# A nanobody against a DUF4188 protein, one side chain at a time

The surface this nanobody covers combines a helical stretch, strands near the N-terminus and a neighbouring loop, with both greasy and charged side chains on offer. It belongs to a DUF4188 domain-containing protein from a Candidatus Bathyarchaeota archaeon. Every structure and effect described here is predicted, and none comes from a binding measurement.

Target sequence: MKVVFDGYWIWLLSEEKPSYRITGKYLFFSEDMDRLIRIATNEIENHGFHRAKVNLHLLEGQTEHVLCLYYMDDSRKHELAERNRQEYGVKYRYWKSDEATLKGQYSKEFLNKLTEFERKHFTSRKNHHVRPKSRRIER

Starting nanobody: QVQLQESGGGLVQPGGSLRLSCAASGFTFDIVIERWYRQAPGEEREFVAFIVVESGYTNYADSVKGRFTISRDNGKNTLYLQMNSLKPEDTAVYFCVAPLLRAPTSWGQGTQVTVSS

Folding the sequences together gives this model.
Amino acid sequence: MKVVFDGYWIWLLSEEKPSYRITGKYLFFSEDMDRLIRIATNEIENHGFHRAKVNLHLLEGQTEHVLCLYYMDDSRKHELAERNRQEYGVKYRYWKSDEATLKGQYSKEFLNKLTEFERKHFTSRKNHHVRPKSRRIER
Amino acid sequence: QVQLQESGGGLVQPGGSLRLSCAASGFTFDIVIERWYRQAPGEEREFVAFIVVESGYTNYADSVKGRFTISRDNGKNTLYLQMNSLKPEDTAVYFCVAPLLRAPTSWGQGTQVTVSS
Repeated sequence: MKVVFDGYWIWLLSEEKPSYRITGKYLFFSEDMDRLIRIATNEIENHGFHRAKVNLHLLEGQTEHVLCLYYMDDSRKHELAERNRQEYGVKYRYWKSDEATLKGQYSKEFLNKLTEFERKHFTSRKNHHVRPKSRRIER
Repeated sequence: QVQLQESGGGLVQPGGSLRLSCAASGFTFDIVIERWYRQAPGEEREFVAFIVVESGYTNYADSVKGRFTISRDNGKNTLYLQMNSLKPEDTAVYFCVAPLLRAPTSWGQGTQVTVSS
């Protein structure tokens, strides 16, 4: 698993790319960012997820960090709700589709920036990281 | 599991400098972010600075910005806090803190910094 920082999000990435098309995300919330990082790690390493992000900074008026756990559809919502109840115990929203994701796995611009960001983390840390288009609070 | 050991605390005069170290041992590949926190007597713990291990990105509390510098030697798994222009208000126990990928957040035992004439 790789961990990458883009200037706002901490990305947690499996070494293998997902065999499925990402169309949205499951959301977990906590004041404890460290707990969200552990949740993301467990879901990627042990439960067949591949891509997640946690915000490093809280925006004004926020008290909770967000984990975005990306997946192909909402079919795992009850599984995650149960695992959250048994193991994690944080605030959970079971699915949020992303309009850019619904239009074909993210826009070409976003996918190019994400792919370039991943390439840069295999070669050098001297270059500026590409920021995500949105910093909005996930709810 | 990761163990953190602070060192470098002590007594210093106002305007002086001090360098804290935090040596990490154990499964150090689990470390994502390292932080300095401090706690003065009778107060809650206060964030001082953090560094993202992968990128070297740093952030500081406003009260220390421009005076303190956080850094990390990734080859030695050692976190540093260079403290310059120290003030009596900086008197506290300083803790290093490491969120881990696969275990609960690790805390050092703390090192005392006292700024007094």

Numbering is sequential along each chain, with no antibody scheme. Each variant changes the nanobody and is compared with the incumbent, the best design so far.

## CDR2 and the target's Phe5

Q: The binder's Val52 rests against the target's Phe5. What does Val52Trp do?

A: The variant is far less likely to bind, by the model, and is dropped. No reliable pose emerges, perhaps because tryptophan needs much more room than valine occupies.

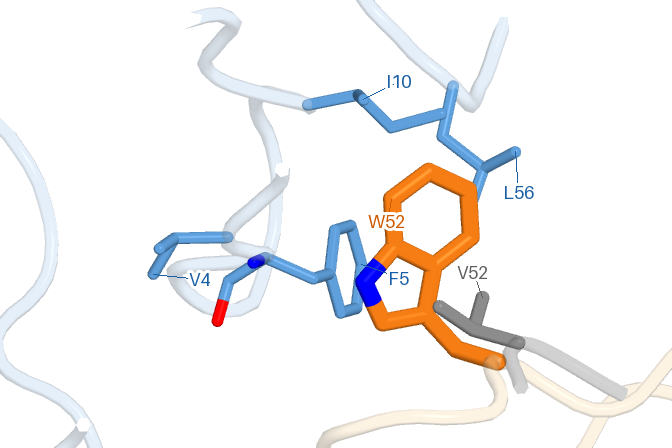
Val52Trp laid onto the earlier pose near target Phe5 and Leu56, with the old side chain gray, the new one orange and target residues blue. Only one of the repeated predictions is pictured each time, with dashes for its possible hydrogen bonds; the text counts only contacts that most of the models share.

Q: What about Val52Phe, a smaller aromatic facing the same target ring?

A: This too is predicted to be very harmful, with no convincing placement. Both results suggest a space too tight for an aromatic ring.

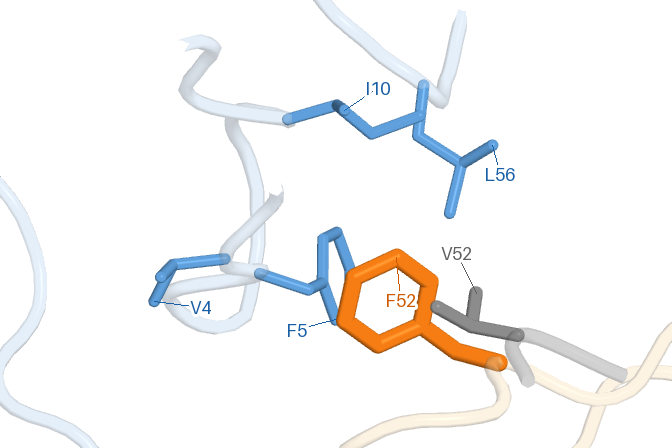
Val52Phe laid onto the earlier pose, with target Val4, Phe5, Ile10 and Leu56.

Q: The binder's Tyr57 lies against target Phe5, Leu56 and His57, and hydrogen-bonds to that histidine. How does Tyr57His fare?

A: It is predicted to be harmless but no improvement, so tyrosine stays. The new ring keeps the Phe5 contact and the hydrogen bond, which may be enough.

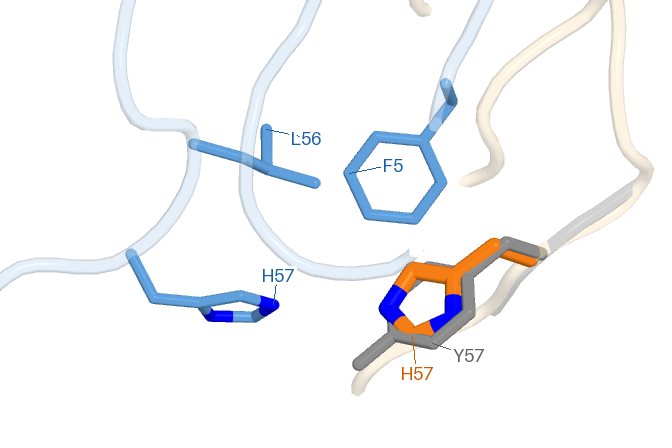
Tyr57His beside target Phe5, Leu56 and His57.

## CDR3 at the target's N-terminus, and CDR1

Q: The binder's Leu101 nestles against target Met1 and Val3 while its backbone hydrogen-bonds to Thr41. What follows from Leu101Ala?

A: A much weaker binder is expected, and leucine stays. The pose becomes uncertain. Alanine has the same backbone groups, so the missing hydrophobic bulk is the likely cause.

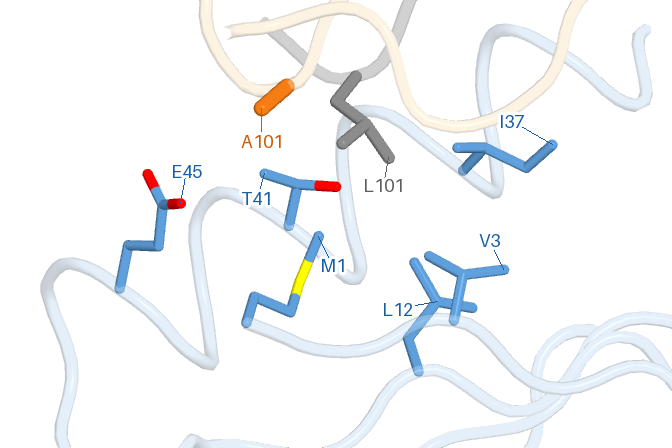
Leu101Ala among target Met1, Val3, Leu12 and Thr41.

Q: Phe29, in the binder's CDR1, has no consistent contact with the target. Does Phe29Ser matter?

A: The variant is more likely to bind, by the model, and becomes the incumbent. Ser29 makes no steady contact either. Elsewhere, binder Val32 gains target Ile37 and binder Glu54 gains Val4, while binder Phe50 loses His57. Removing the ring may let the loops settle differently, an indirect effect.

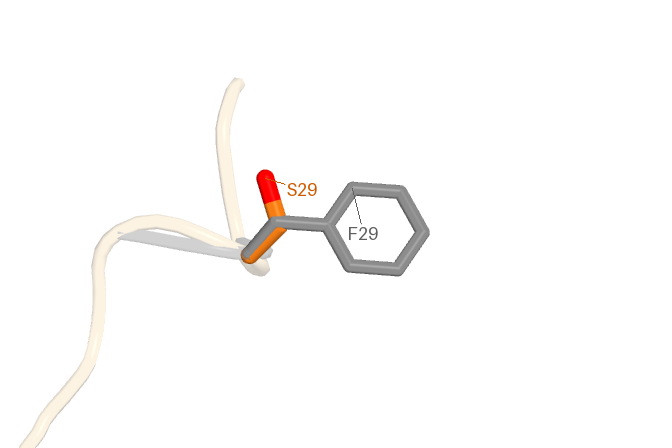
Phe29Ser with the old binder laid onto the new pose, and no target residue close enough to draw.

## CDR2 along the target's strand

Q: The binder's Glu54 now touches target Val4, hydrogen-bonds to the Phe5 backbone and forms a salt bridge with Lys113. What happens with Glu54Leu?

A: The change is predicted to be very harmful and is discarded. Leucine only grazes target Val3, and binder Val32 loses Ile37. A hydrocarbon side chain can make neither polar interaction, which probably explains the drop.

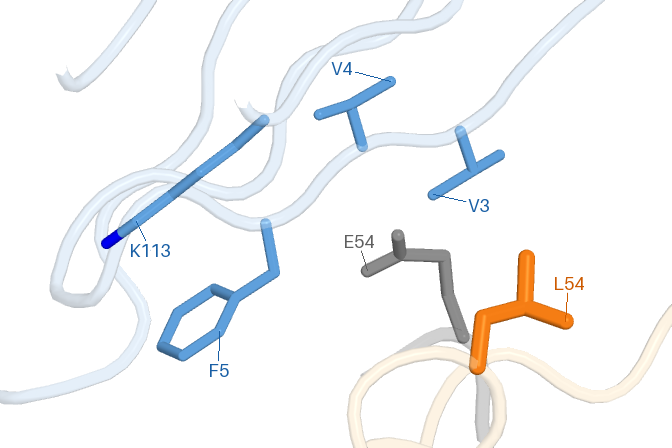
Glu54Leu with target Val3, Val4, Phe5 and Lys113.

Q: And Glu54Phe, which puts a ring in place of those same glutamate contacts?

A: Expect a weaker binder, though the loss is smaller than with leucine. The ring covers target Val3, Val4 and Phe5, and binder Phe50 regains His57, but Val32 again loses Ile37. Packing seems to repay only part of the lost polar bonding, and glutamate stays.

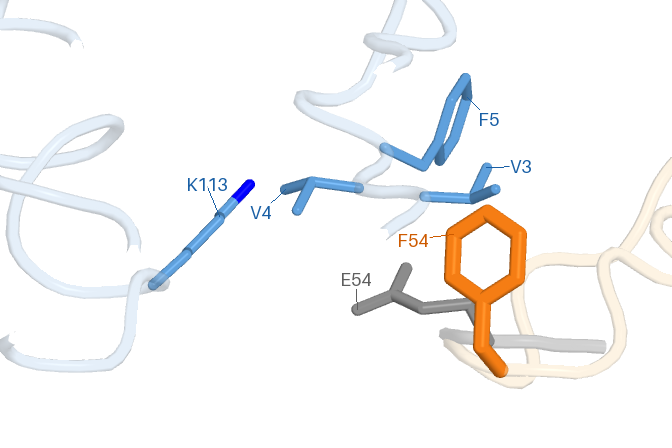
Glu54Phe with target Val3, Val4, Phe5 and Lys113.

## The target's Asp34 and its Leu56–His57 loop

Q: Pro99, in the binder's CDR3, sits against target Asp34. What is the effect of Pro99Ala?

A: It is predicted to be helpful, and joins Phe29Ser in the new incumbent. Alanine keeps the Asp34 contact, and binder Val52 now also reaches target Leu56. Freeing the backbone from proline's ring may let the nanobody seat better.

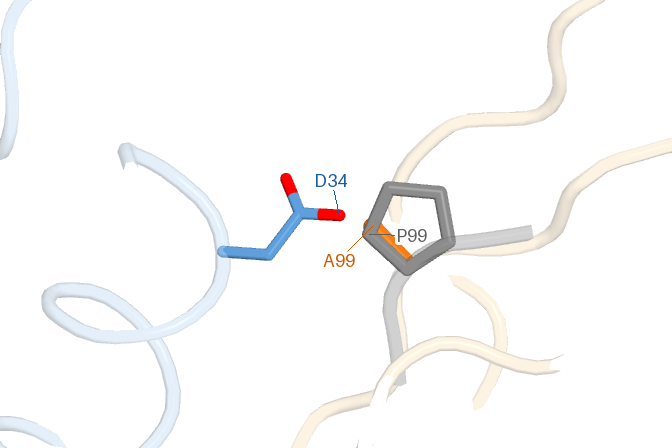
Pro99Ala next to target Asp34.

Q: Binder Tyr57 still touches target Phe5 and Leu56 and hydrogen-bonds to His57. What does Tyr57Phe do?

A: By the model, binding is about as likely as before, and the incumbent stands. The ring keeps its packing without the hydrogen bond, so the hydroxyl appears dispensable.

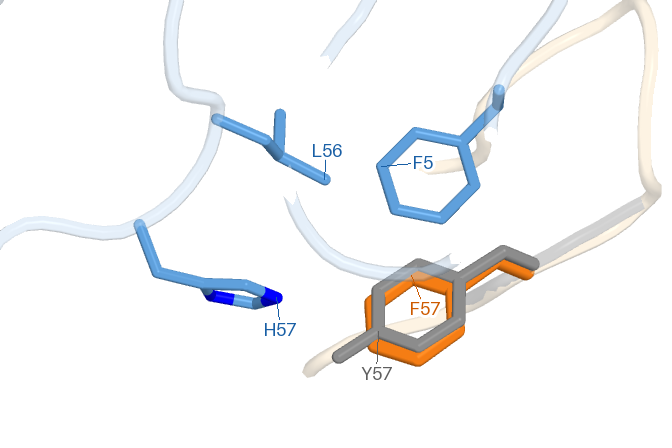
Tyr57Phe beside target Phe5, Leu56 and His57.

Q: How about Tyr57Leu, replacing the ring behind those contacts?

A: Again the change is predicted to be harmless, without earning a place. Leucine touches only target Phe5. That contact is shared by every residue tried here, suggesting the others count for little.

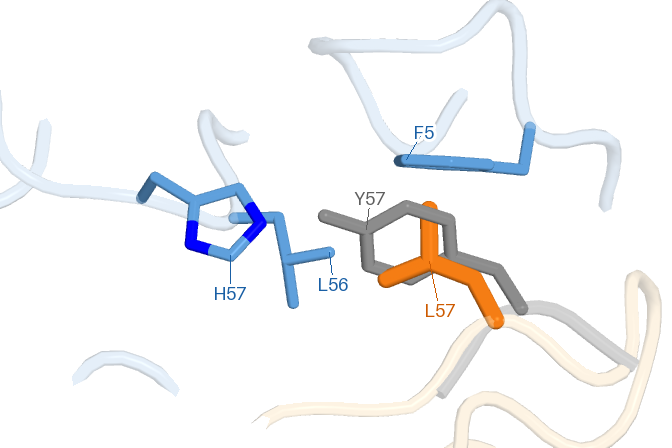
Tyr57Leu beside target Phe5, Leu56 and His57.

Q: The binder's Ile33 leans on the target's Met33. Does Ile33Leu shift the balance?

A: The variant is expected to bind about equally well, so isoleucine remains. Leucine keeps the methionine contact, although binder Val52 loses target Leu56. Either greasy isomer seems to serve.

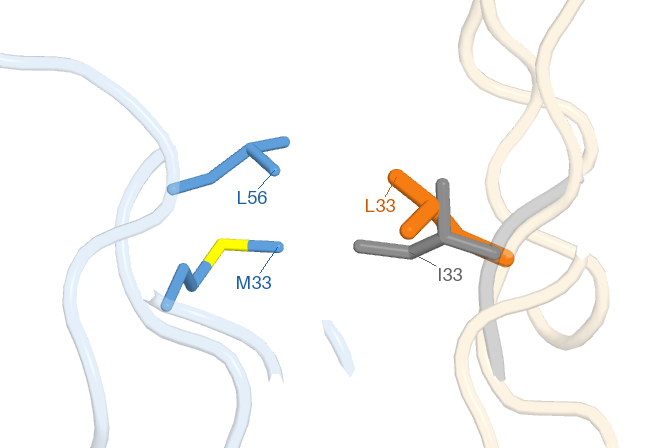
Ile33Leu near target Met33 and Leu56, with the old binder laid onto the new pose.

## The target's helical face and neighbouring strands

Q: The binder's Pro104 just brushes target Arg38. What comes of Pro104Thr?

A: The predicted effect is neutral, and proline is kept. Threonine makes fuller contact with Arg38, but that apparently adds little.

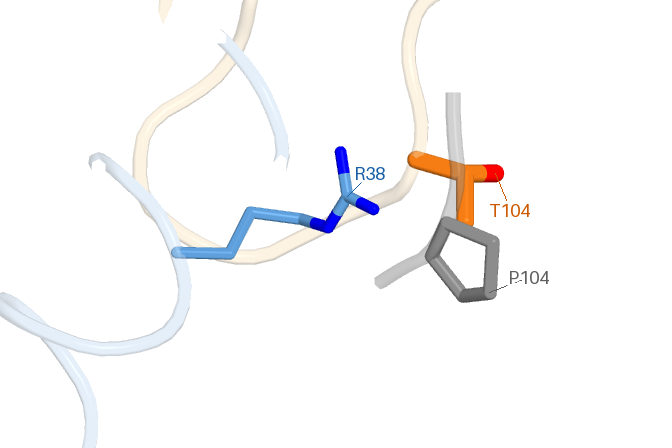
Pro104Thr next to target Arg38.

Q: The binder's Arg35 forms a salt bridge with target Asp34. How does Arg35Gln compare?

A: Binding becomes far less likely, by the model, so arginine stays. No dependable pose is found. Glutamine is polar but shorter and uncharged, which points to the charge pair as an anchor.

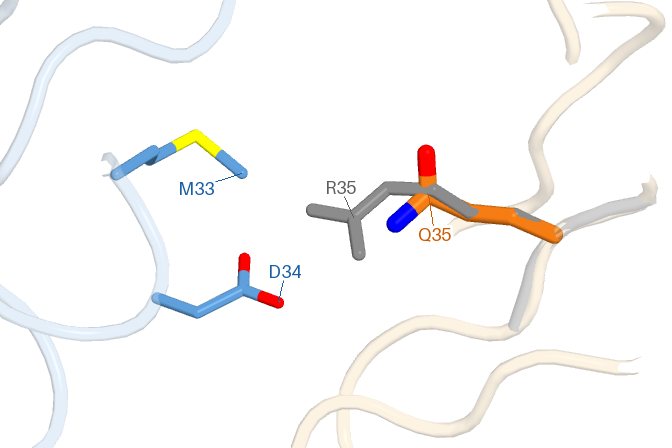
Arg35Gln laid onto the earlier pose, with target Met33 and Asp34.

Q: The binder's Ala103 has only a glancing contact with target Arg38. What does Ala103Gln bring?

A: It is predicted to be harmless, with no gain, and is not adopted. Glutamine also only skims Arg38, suggesting a peripheral position.

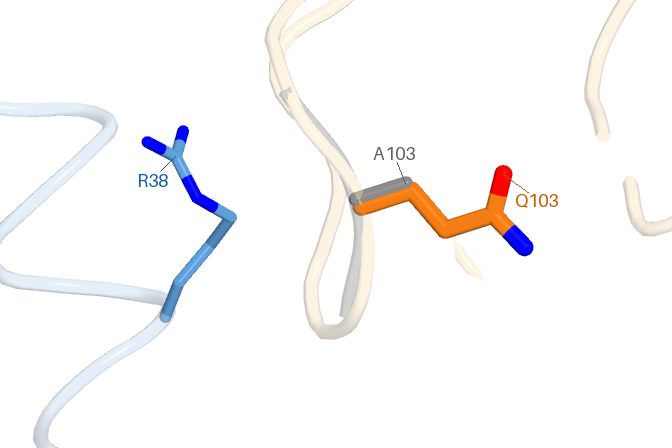
Ala103Gln near target Arg38, with the old binder laid onto the new pose.

Q: Binder Leu101 still meets target Met1 and Val3, with its backbone bonded to Thr41. What happens with Leu101Tyr?

A: This variant is expected to be a far weaker binder and is set aside. Tyrosine keeps those interactions and adds packing against target Leu12 and Thr41, so the contacts do not explain the loss. Taken with alanine, it hints that the site needs something close to leucine's size and shape.

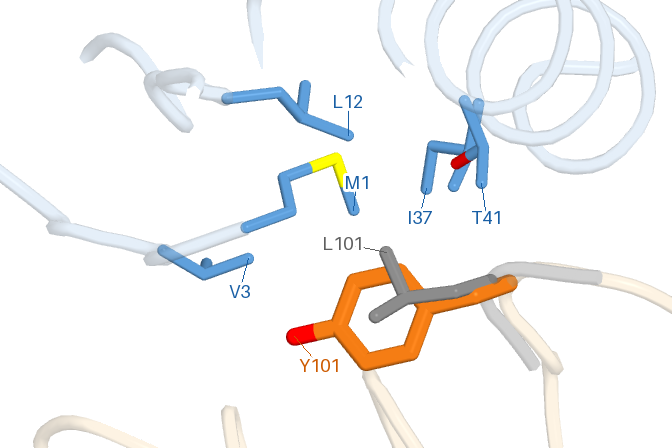
Leu101Tyr among target Met1, Val3, Leu12, Ile37 and Thr41.

Q: The binder's Val32 rests on target Ile37. What does Val32Leu do?

A: Predicted binding is essentially unchanged, and valine stays. Leucine additionally reaches target Val3 and Ile10, but binder Ile33 loses Met33 and binder Val52 loses Leu56. Gains and losses may cancel.

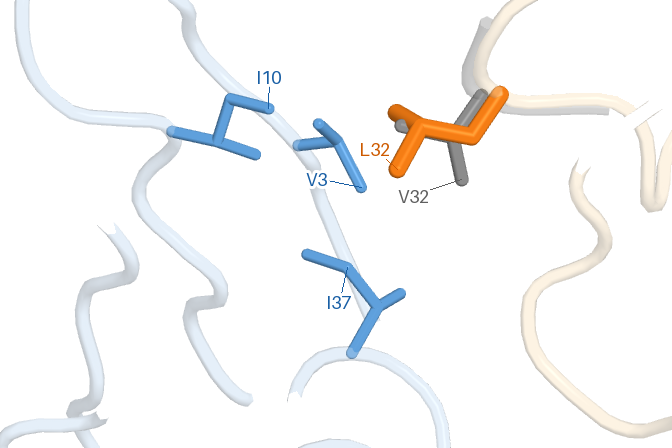
Val32Leu with target Val3, Ile10 and Ile37.

## What this target wants from a binder

The best design is Phe29Ser + Pro99Ala. By the model, it is far more likely to bind than the starting nanobody, and its interface is predicted with confidence.

Final nanobody: QVQLQESGGGLVQPGGSLRLSCAASGFTSDIVIERWYRQAPGEEREFVAFIVVESGYTNYADSVKGRFTISRDNGKNTLYLQMNSLKPEDTAVYFCVAALLRAPTSWGQGTQVTVSS

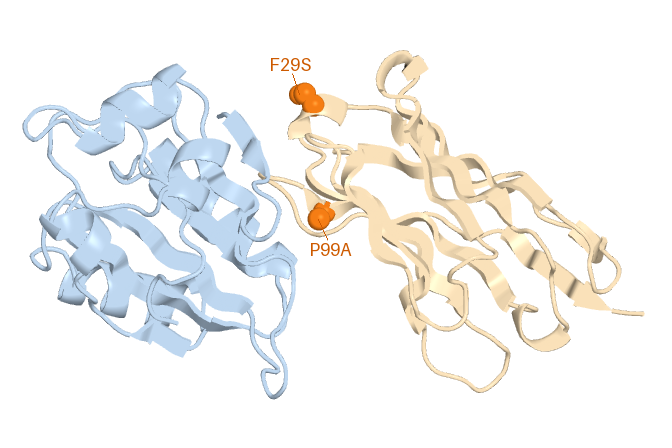
The final complex, with the target pale blue, the binder pale orange and the changed side chains as orange spheres.

The predictions favor positive charge at binder position 35, opposite target Asp34, and leucine at 101, against target Met1 and Val3. In CDR2 they favor a compact hydrophobe at 52, beside target Phe5, and glutamate at 54, bonded to the Phe5 backbone. Binder Arg102 also pairs with target Glu45, and binder Thr105 bonds to Asp34, though neither is tested by a change.

Serine at binder position 29 and alanine at 99 are preferred, probably through loop shape. Binder positions 32, 33, 57, 103 and 104 tolerate the replacements tried, without predicted benefit.

On these predictions, avoid aromatics at 52, hydrophobes at 54, a neutral residue at 35, and either a much smaller or a bulkier side chain at 101. Extra contacts alone are no reason to expect a stronger binder.